# A minibinder for an Amycolatopsis S1 family protein

The target was an S1 RNA binding family protein from Amycolatopsis thermoflava, possibly a single domain of it.

Target sequence: MSQYQVSQAVWRDFLAQHADGGVIAATVTRVLPFGALVELPPGVPGLLSRPAWTAEAEAGERVEVRIASLDVENRRVSVVPA

Starting binder: MEEFLLFERDHDGITVRAREKPSGTLRYTFRLPDAEFEYEASPFDVWPLYDAWERLVRRVERARRAQ

This is the structural model for those sequences.
Amino acid sequence: MSQYQVSQAVWRDFLAQHADGGVIAATVTRVLPFGALVELPPGVPGLLSRPAWTAEAEAGERVEVRIASLDVENRRVSVVPA
Amino acid sequence: MEEFLLFERDHDGITVRAREKPSGTLRYTFRLPDAEFEYEASPFDVWPLYDAWERLVRRVERARRAQ
């Protein structure tokens, strides 16, 4: 895999920060044909799928998301639009 | 029932097509000039699809550099 895994400390802080399942302001880091990579504070990668998200995006764009699932092994999340 | 086409896009010489199956699972097709790969993914957990995409992109890049 080409993606760097965030530290355990970052992952723990992320889970604690978003434990309530609320809306998260994320930043698009890369546009893909099937969605977008985003970054959720405090630095966890997220993947937003195109079927759930219809707008065209640019890197650097802010988007509001909710966590749909966790990939604990790789310390990353799948997200959907809020 | 029939699969429903959600989208089709080209990126870096790879055509990506997504269809929704009656079960709610998505079927993704990655098409190259000489090959086609299919992957199924949950609409709410697409990281395995990203991992497959990254491997395919690297493979295409290596093939282009080898020519």
């Amino acid at each position: 895999m080409s993606q760097y895994q965030v530290s355990q400390a970052v992952w723990r802080d992320f889970l604690a920060q978003h434990a309530d399942g609320g809306v998260i302001a994320a930043t698009v880091t890369r546009v893909l044909p099937f969605g977008a990579l985003v970054e959720l504070p405090p630095g966890v990668p997220g993947l937003l799928s195109r079927p759930a998200w219809t707008a065209e995006a640019e890197a650097g764009e802010r988007v509001e998301v909710r966590i749909a699932s966790l990939d604990v092994e790789n310390r990353r999340v799948s997200v959907v639009p809020a | 029932m029939e699969e429903f086409l959600l989208f089709e896009r080209d990126h870096d010489g790879i055509t990506v097509r997504a269809r929704e199956k009656p079960s709610g699972t998505l079927r993704y097709t990655f098409r190259l000039p000489d090959a086609e790969f299919e992957y199924e993914a949950s609409p709410f957990d697409v990281w395995p699809l990203y991992d497959a995409w990254e491997r395919l992109v690297r493979r295409v890049e290596r093939a282009r550099r080898a020519q």

All structures and binding outcomes here were computed, with no measured affinities behind them.

## The binder helix and its neighbours

Round 1 tried Y50V in the binder's helix, where the tyrosine lay against target L32, F34, L37 and L47. Predicted affinity held about level, and the starting design remained the baseline. Of those partners, valine kept only F34. Binder F30 and V46 also reached that ring, and binder D45 hydrogen-bonded to target S78, while binder F44 and W47 gave up some contacts. These gains and losses may have roughly cancelled.

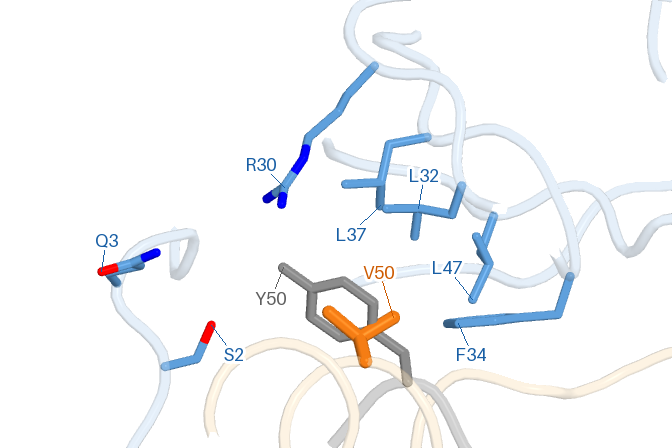
Y50V near target L32, F34, L37 and L47, with the old side chain gray, the new one orange and target residues blue. Only one of the repeated predictions is pictured each time, with dashes for its possible hydrogen bonds; only those that persist from model to model count as bonds in the text.

Round 2 made R55F at a helix position with no lasting target contact. Expected binding was essentially unchanged, and the mutation was not kept. Phenylalanine found no steady partner either, so its hydrophobic surface probably went unused.

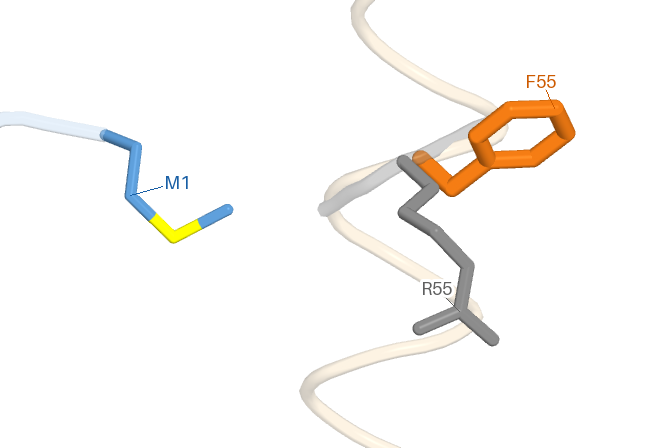
R55F, shown with target M1.

Round 3 combined L6F and F7Q in the first strand with F44D in the loop before the helix. Binder L6 had touched target P51, and F7 had touched target F34, R50 and P51. Binder F44 had rested on target A68 and V80, with a backbone hydrogen bond to S69. Predicted affinity fell, so the baseline stood.

Binder Q7 made no steady contact, and D44 lost target V80. The strand's contacts were redistributed: binder F6 met target P33, F34 and R50, L5 met target P51, and E8 formed a salt bridge with target R50, while binder R9 and H11 left target P33. Putting polar groups where aromatic rings had covered nonpolar surface was a plausible cost, though no mutation was isolated.

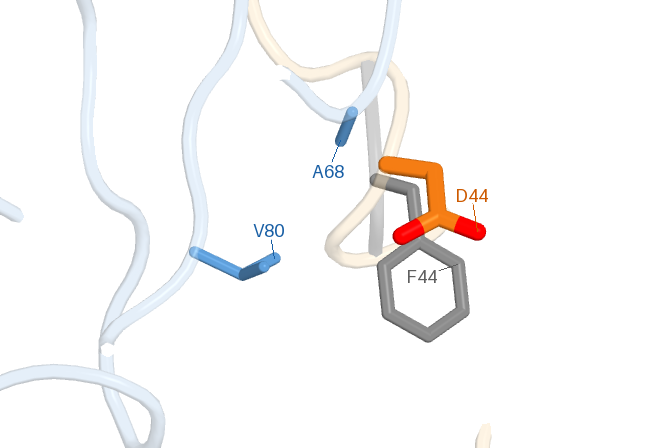
F44D beside target A68 and V80.

Round 4 tested W47L at the start of the helix. The tryptophan had contacted target L37, P45, G46, L47, R76, V77 and S78, and hydrogen-bonded to the V77 backbone. The variant was expected to bind about as well as the baseline and was not adopted. Leucine retained target L47, R76 and S78 but could not form the hydrogen bond. Binder F44 also lost contacts. New contacts from binder F30 to target F34 and binder D45 to target S78 may have compensated.

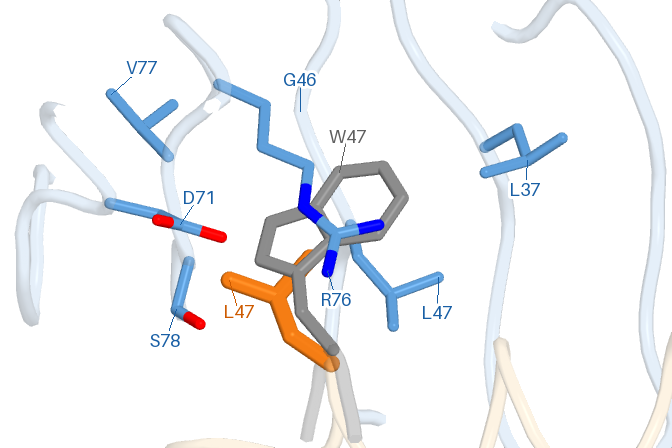
W47L among target L37, G46, L47, R76, V77 and S78.

## Charged side chains at the interface

Round 5 paired R9V in the first strand with D51E in the helix. Binder R9 had touched target P33 and the like-charged R50, while D51 formed a salt bridge with target R76. Predicted affinity hardly moved, and neither mutation was retained. Valine only grazed P33, and glutamate preserved the bridge. Any relief from charge repulsion may have been offset by lost packing.

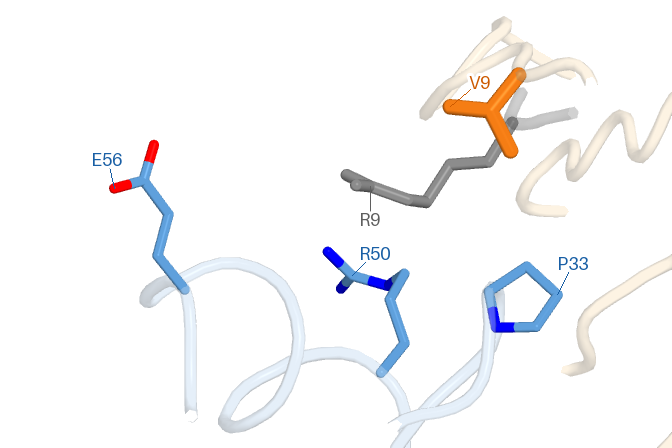
R9V with target P33, R50 and E56.

Round 6 reversed a helix charge with E54R. The glutamate had made a hydrogen bond to target S2 and a salt bridge with target R30. There was no clear change in predicted affinity, so the baseline stayed. Arginine lost both interactions and merely brushed target Q3. They perhaps contributed little, as often happens when water competes for polar groups.

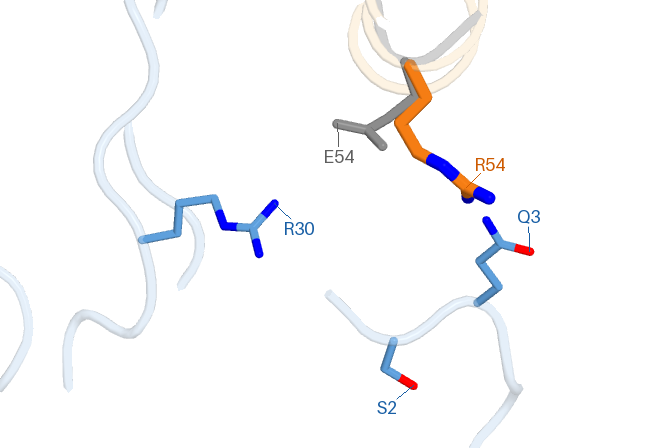
E54R near target S2, Q3 and R30.

Round 7 introduced D45T and V46F in the loop and D51N in the helix. Binder D45 had skimmed target S69 and S78, V46 had sat against target L47 and S49, and D51 had paired with target R76. Expected binding stayed comparable, and the set was dropped. Threonine had no steady contact, phenylalanine kept valine's partners, and neutral asparagine lost the salt bridge. The backbone bond to target S69 passed from binder F44 to P43. The region appeared to accommodate these changes without net benefit.

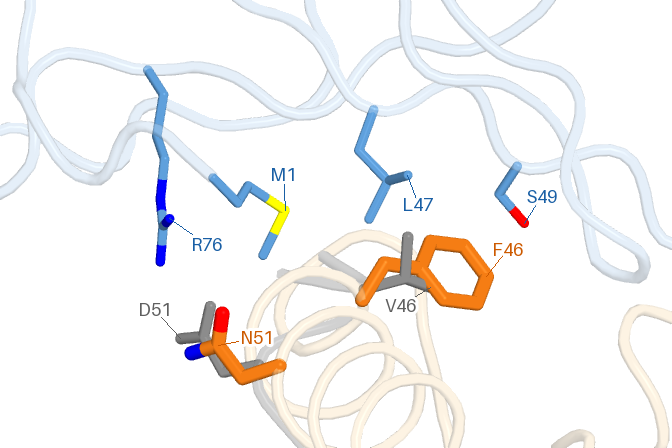
V46F and D51N with target M1, L47, S49 and R76.

## Around target P51 and F34

Round 8 made E20R in the second strand and L26V in the third. Binder E20 had no regular partner, and L26 touched target P51. The variant was expected to be a stronger binder and became the baseline. Valine still met P51, and arginine just reached it. Such small contact changes did not explain the gain. Valine's preference for strands or the altered charge could have helped, but the mutations were not separated.

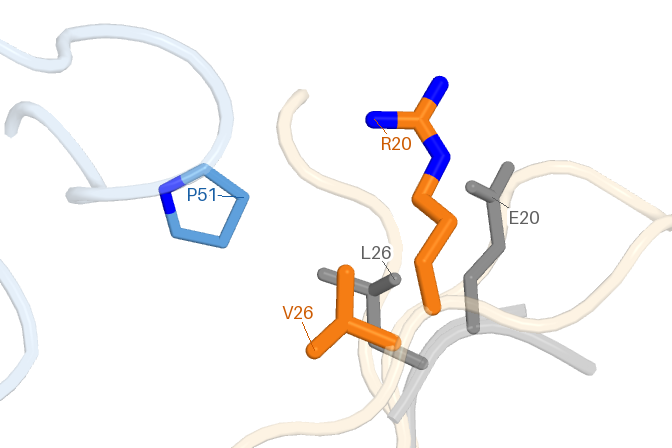
L26V and E20R around target P51.

Round 9 applied Y50V to this new baseline, again removing a tyrosine that touched target L32, F34, L37 and L47. Predicted affinity rose, and the mutation was carried forward. Valine contacted only F34, which binder V46 now touched too, and the salt bridge from binder D51 to target R76 disappeared. A smaller residue may have let the binder settle better around F34. Because the same mutation had been neutral in round 1, its benefit seemed to depend on the round 8 changes, for reasons the contacts left unclear.

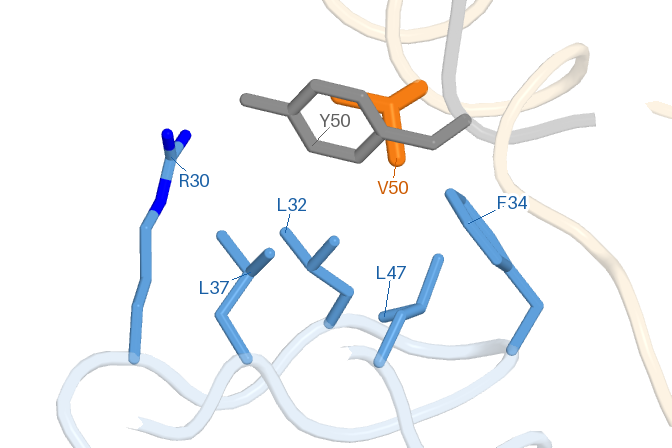
Y50V with target R30, L32, F34, L37 and L47.

Round 10 tried L49M at the adjacent helix position, where leucine lay against target F34. Predicted affinity fell sharply, and leucine was kept. Methionine still touched F34, so the contacts offered no explanation. Possibly a flexible, unbranched chain fitted the ring less snugly or supported the binder's own core less well.

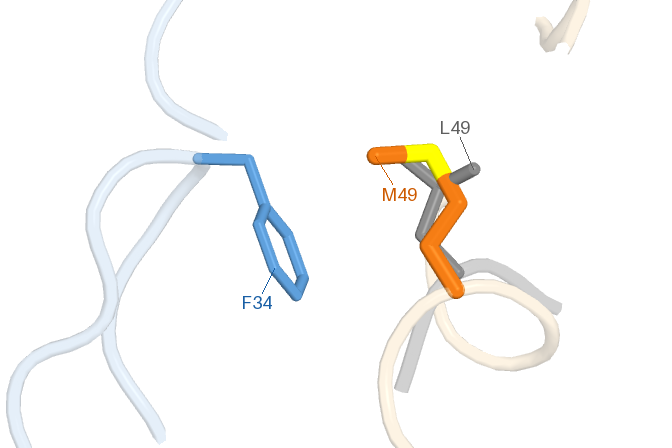
L49M beside target F34.

Round 11 combined F7Y in the first strand with P43A in the loop. Binder F7 had contacted target P33, F34, R50 and P51, and P43 had a backbone hydrogen bond to target S49. The result was expected to be a weaker binder and was set aside. Alanine kept the bond, but tyrosine lost P33. Binder Y28 also left target F34, and binder W47 lost its packing against target V77. Either the added hydroxyl or a loop loosened by removing proline might have disturbed the fit.

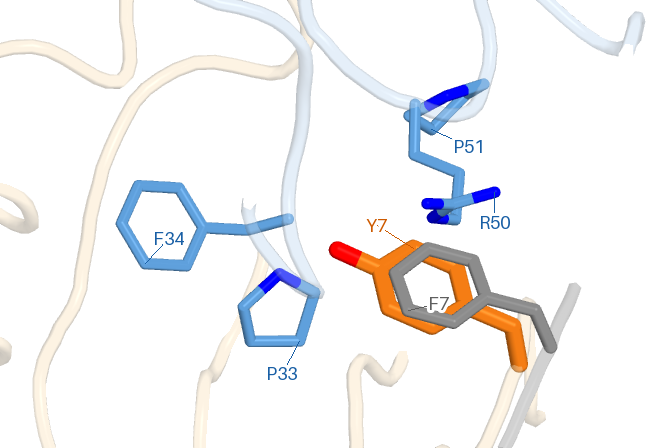
F7Y among target P33, F34, R50 and P51.

## The binder strands and target P33

Round 12 made V16M in the second strand and W47Y in the helix. Binder V16 had touched target P33, while W47 spanned target L37, P45, G46, L47, R76 and V77 and bonded to the V77 backbone. Predicted affinity dropped steeply, and both mutations were discarded. The variant could not be placed reliably on the target, so no new contacts could be read. Crowding at P33 or a poor fit of tyrosine in the tryptophan's site remained conjecture.

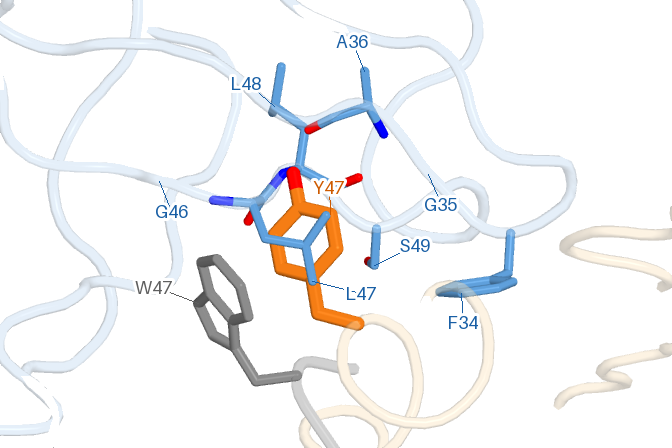
W47Y, overlaid on the baseline pose, with target F34, G35, A36, G46, L47, L48 and S49.

Round 13 paired H11Q in the first strand with D51E in the helix. Binder H11 had rested on target P33, and D51 by then had no stable contact. Predicted affinity rose, and both mutations entered the baseline. Glutamine touched target L32 and P33 and hydrogen-bonded to the backbone of target V31, while glutamate only grazed target M1. A flexible amide is well suited to reaching a backbone polar group, making the new bond a likely contributor, although H11Q was never tested alone.

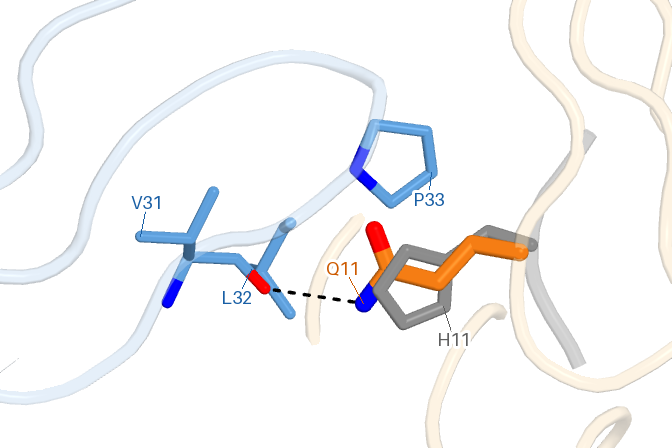
H11Q beside target V31, L32 and P33.

Round 14 brought together M1G at the binder's N-terminus, R9V in the first strand and R19Y in the second. Only R9 had engaged the target, touching P33 and R50 and forming a salt bridge with E56. This design was expected to be a stronger binder and replaced the baseline. Valine kept target P33, binder G1 and Y19 made no steady contacts, and binder E54 gained a hydrogen bond to target Q3. Removing a positive charge beside target R50 may have helped now that valine maintained the P33 packing, unlike in round 5. Indirect effects of the other two mutations were also possible.

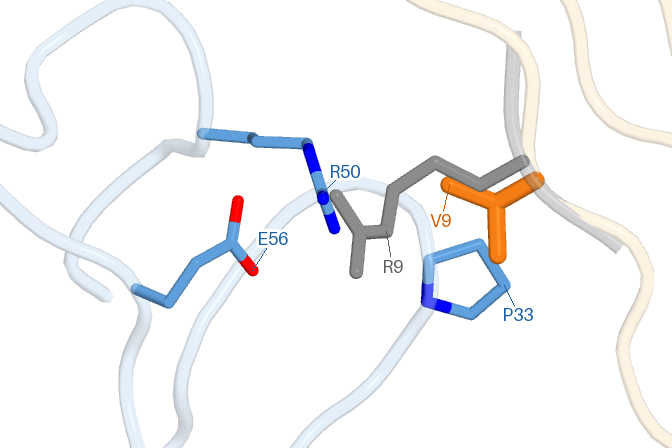
R9V near target P33, R50 and E56.

Round 15 tested Q11Y and V16W in the strands with W53L in the helix. All three old residues had touched target P33. Binder Q11 also bonded to target V31, and W53 also met target F34. A far weaker binder was predicted, and the baseline was retained. No dependable binding arrangement emerged. Enlarging two side chains around P33 while shrinking a third may have spoiled the shape match, and the glutamine amide was gone as well.

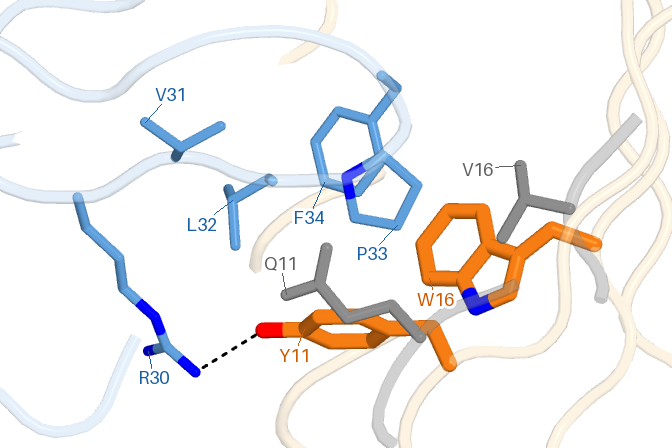
Q11Y and V16W with target R30, V31, L32, P33 and F34.

Round 16 placed two leucines in the first strand, F7L and Q11L. Binder F7 had covered target F34, R50 and P51, and Q11 had touched target P33 while bonding to V31. Predicted affinity fell a long way, so neither was kept. Binder L7 retained target R50 and P51 but missed F34, and binder L11 lost the hydrogen bond and scarcely reached P33. Leucine offers neither an aromatic face nor a polar tip, and either absence could have mattered.

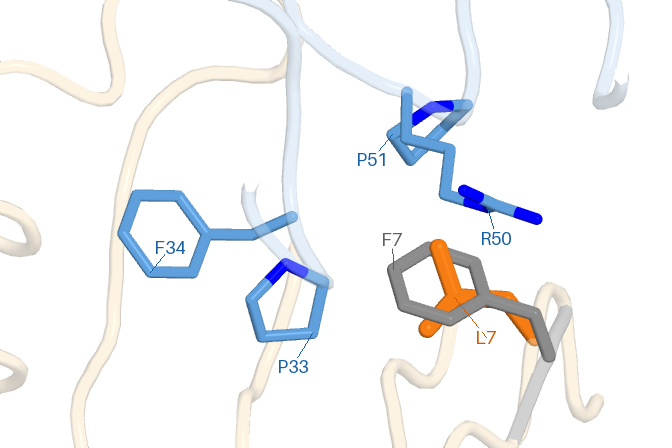
F7L with target P33, F34, R50 and P51.

## The loop and helix along target F34 and R76 to V80

Round 17 replaced three aromatic residues through Y28M in the third strand and W47L and W53M in the helix. Binder Y28 had touched target F34, and W53 had touched target P33 and F34. Binder W47 had occupied its usual site, including the bond to target V77, and also reached target Y4. The variant was expected to be a much weaker binder and was rejected. Its position on the target was too uncertain to assign contacts. W47L alone had been tolerated in round 4, which cast suspicion on the lost rings around F34 or on the combined loss, though the baseline had since changed.

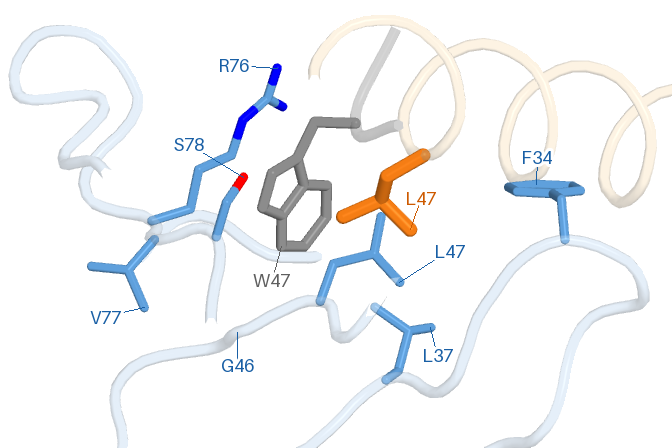
W47L, overlaid on the baseline pose, with target F34, L37, G46, L47, R76, V77 and S78.

Round 18 made F44I in the loop, where phenylalanine then touched target A52 and V80. Predicted affinity rose, and the mutation was kept. Isoleucine contacted only V80, so added contacts could not account for the gain. A compact, branched hydrophobic residue may have suited this surface or the loop's conformation better than a ring.

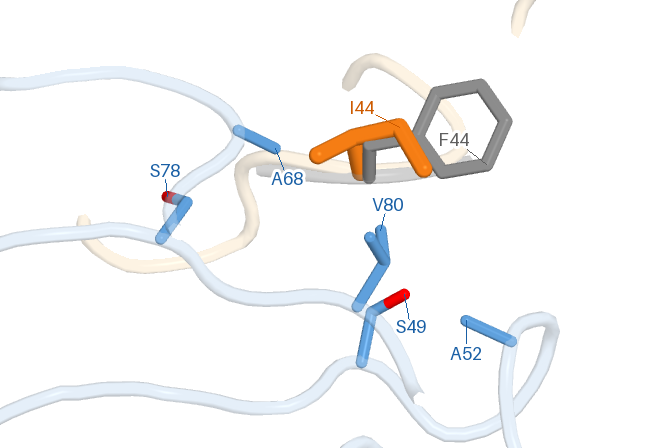
F44I among target S49, A52, A68, S78 and V80.

## The whole interface

The round 18 design was the best overall and was expected to be a far stronger binder than the start, with a confidently modelled interface. It carried M1G, R9V, H11Q, R19Y, E20R, L26V, F44I, Y50V and D51E.

Final binder: GEEFLLFEVDQDGITVRAYRKPSGTVRYTFRLPDAEFEYEASPIDVWPLVEAWERLVRRVERARRAQ

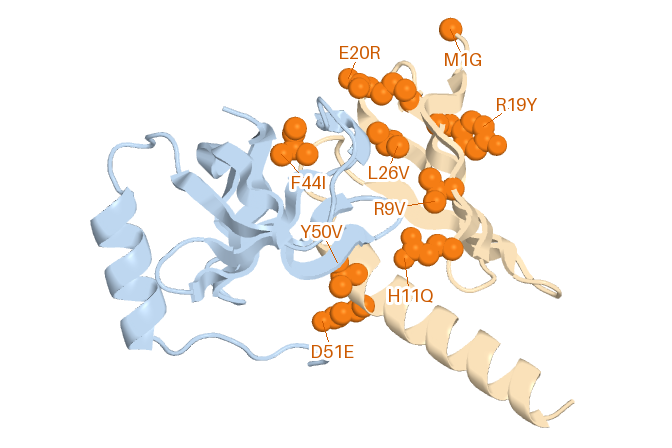
The final complex, with the target pale blue, the binder pale orange and side chains that differ from the start as orange spheres.

The predictions favored a closely fitted, largely nonpolar surround for target P33 and F34. The binder supplied aromatic rings at F7, Y28, F30 and W53, leucine at 49, and small valines at 9, 16, 46 and 50, while its L6 and F7 covered target P51. Farther along, the predictions favored a compact hydrophobic residue at binder 44 against target V80. Binder Q11 and W47 added hydrogen bonds to the backbones of target V31 and V77, although leucine could stand in at 47 in the starting design. Salt bridges to target R30 and R76 appeared dispensable.

The clearest single mutation to avoid was L49M. The predictions also disfavored combinations that replaced binder F7, Q11 or W53, enlarged V16, or put aspartate at 44, though individual blame was unresolved. Overall, they appeared to reward fit over sheer bulk, and a mutation that was neutral on one baseline could be worth trying on another.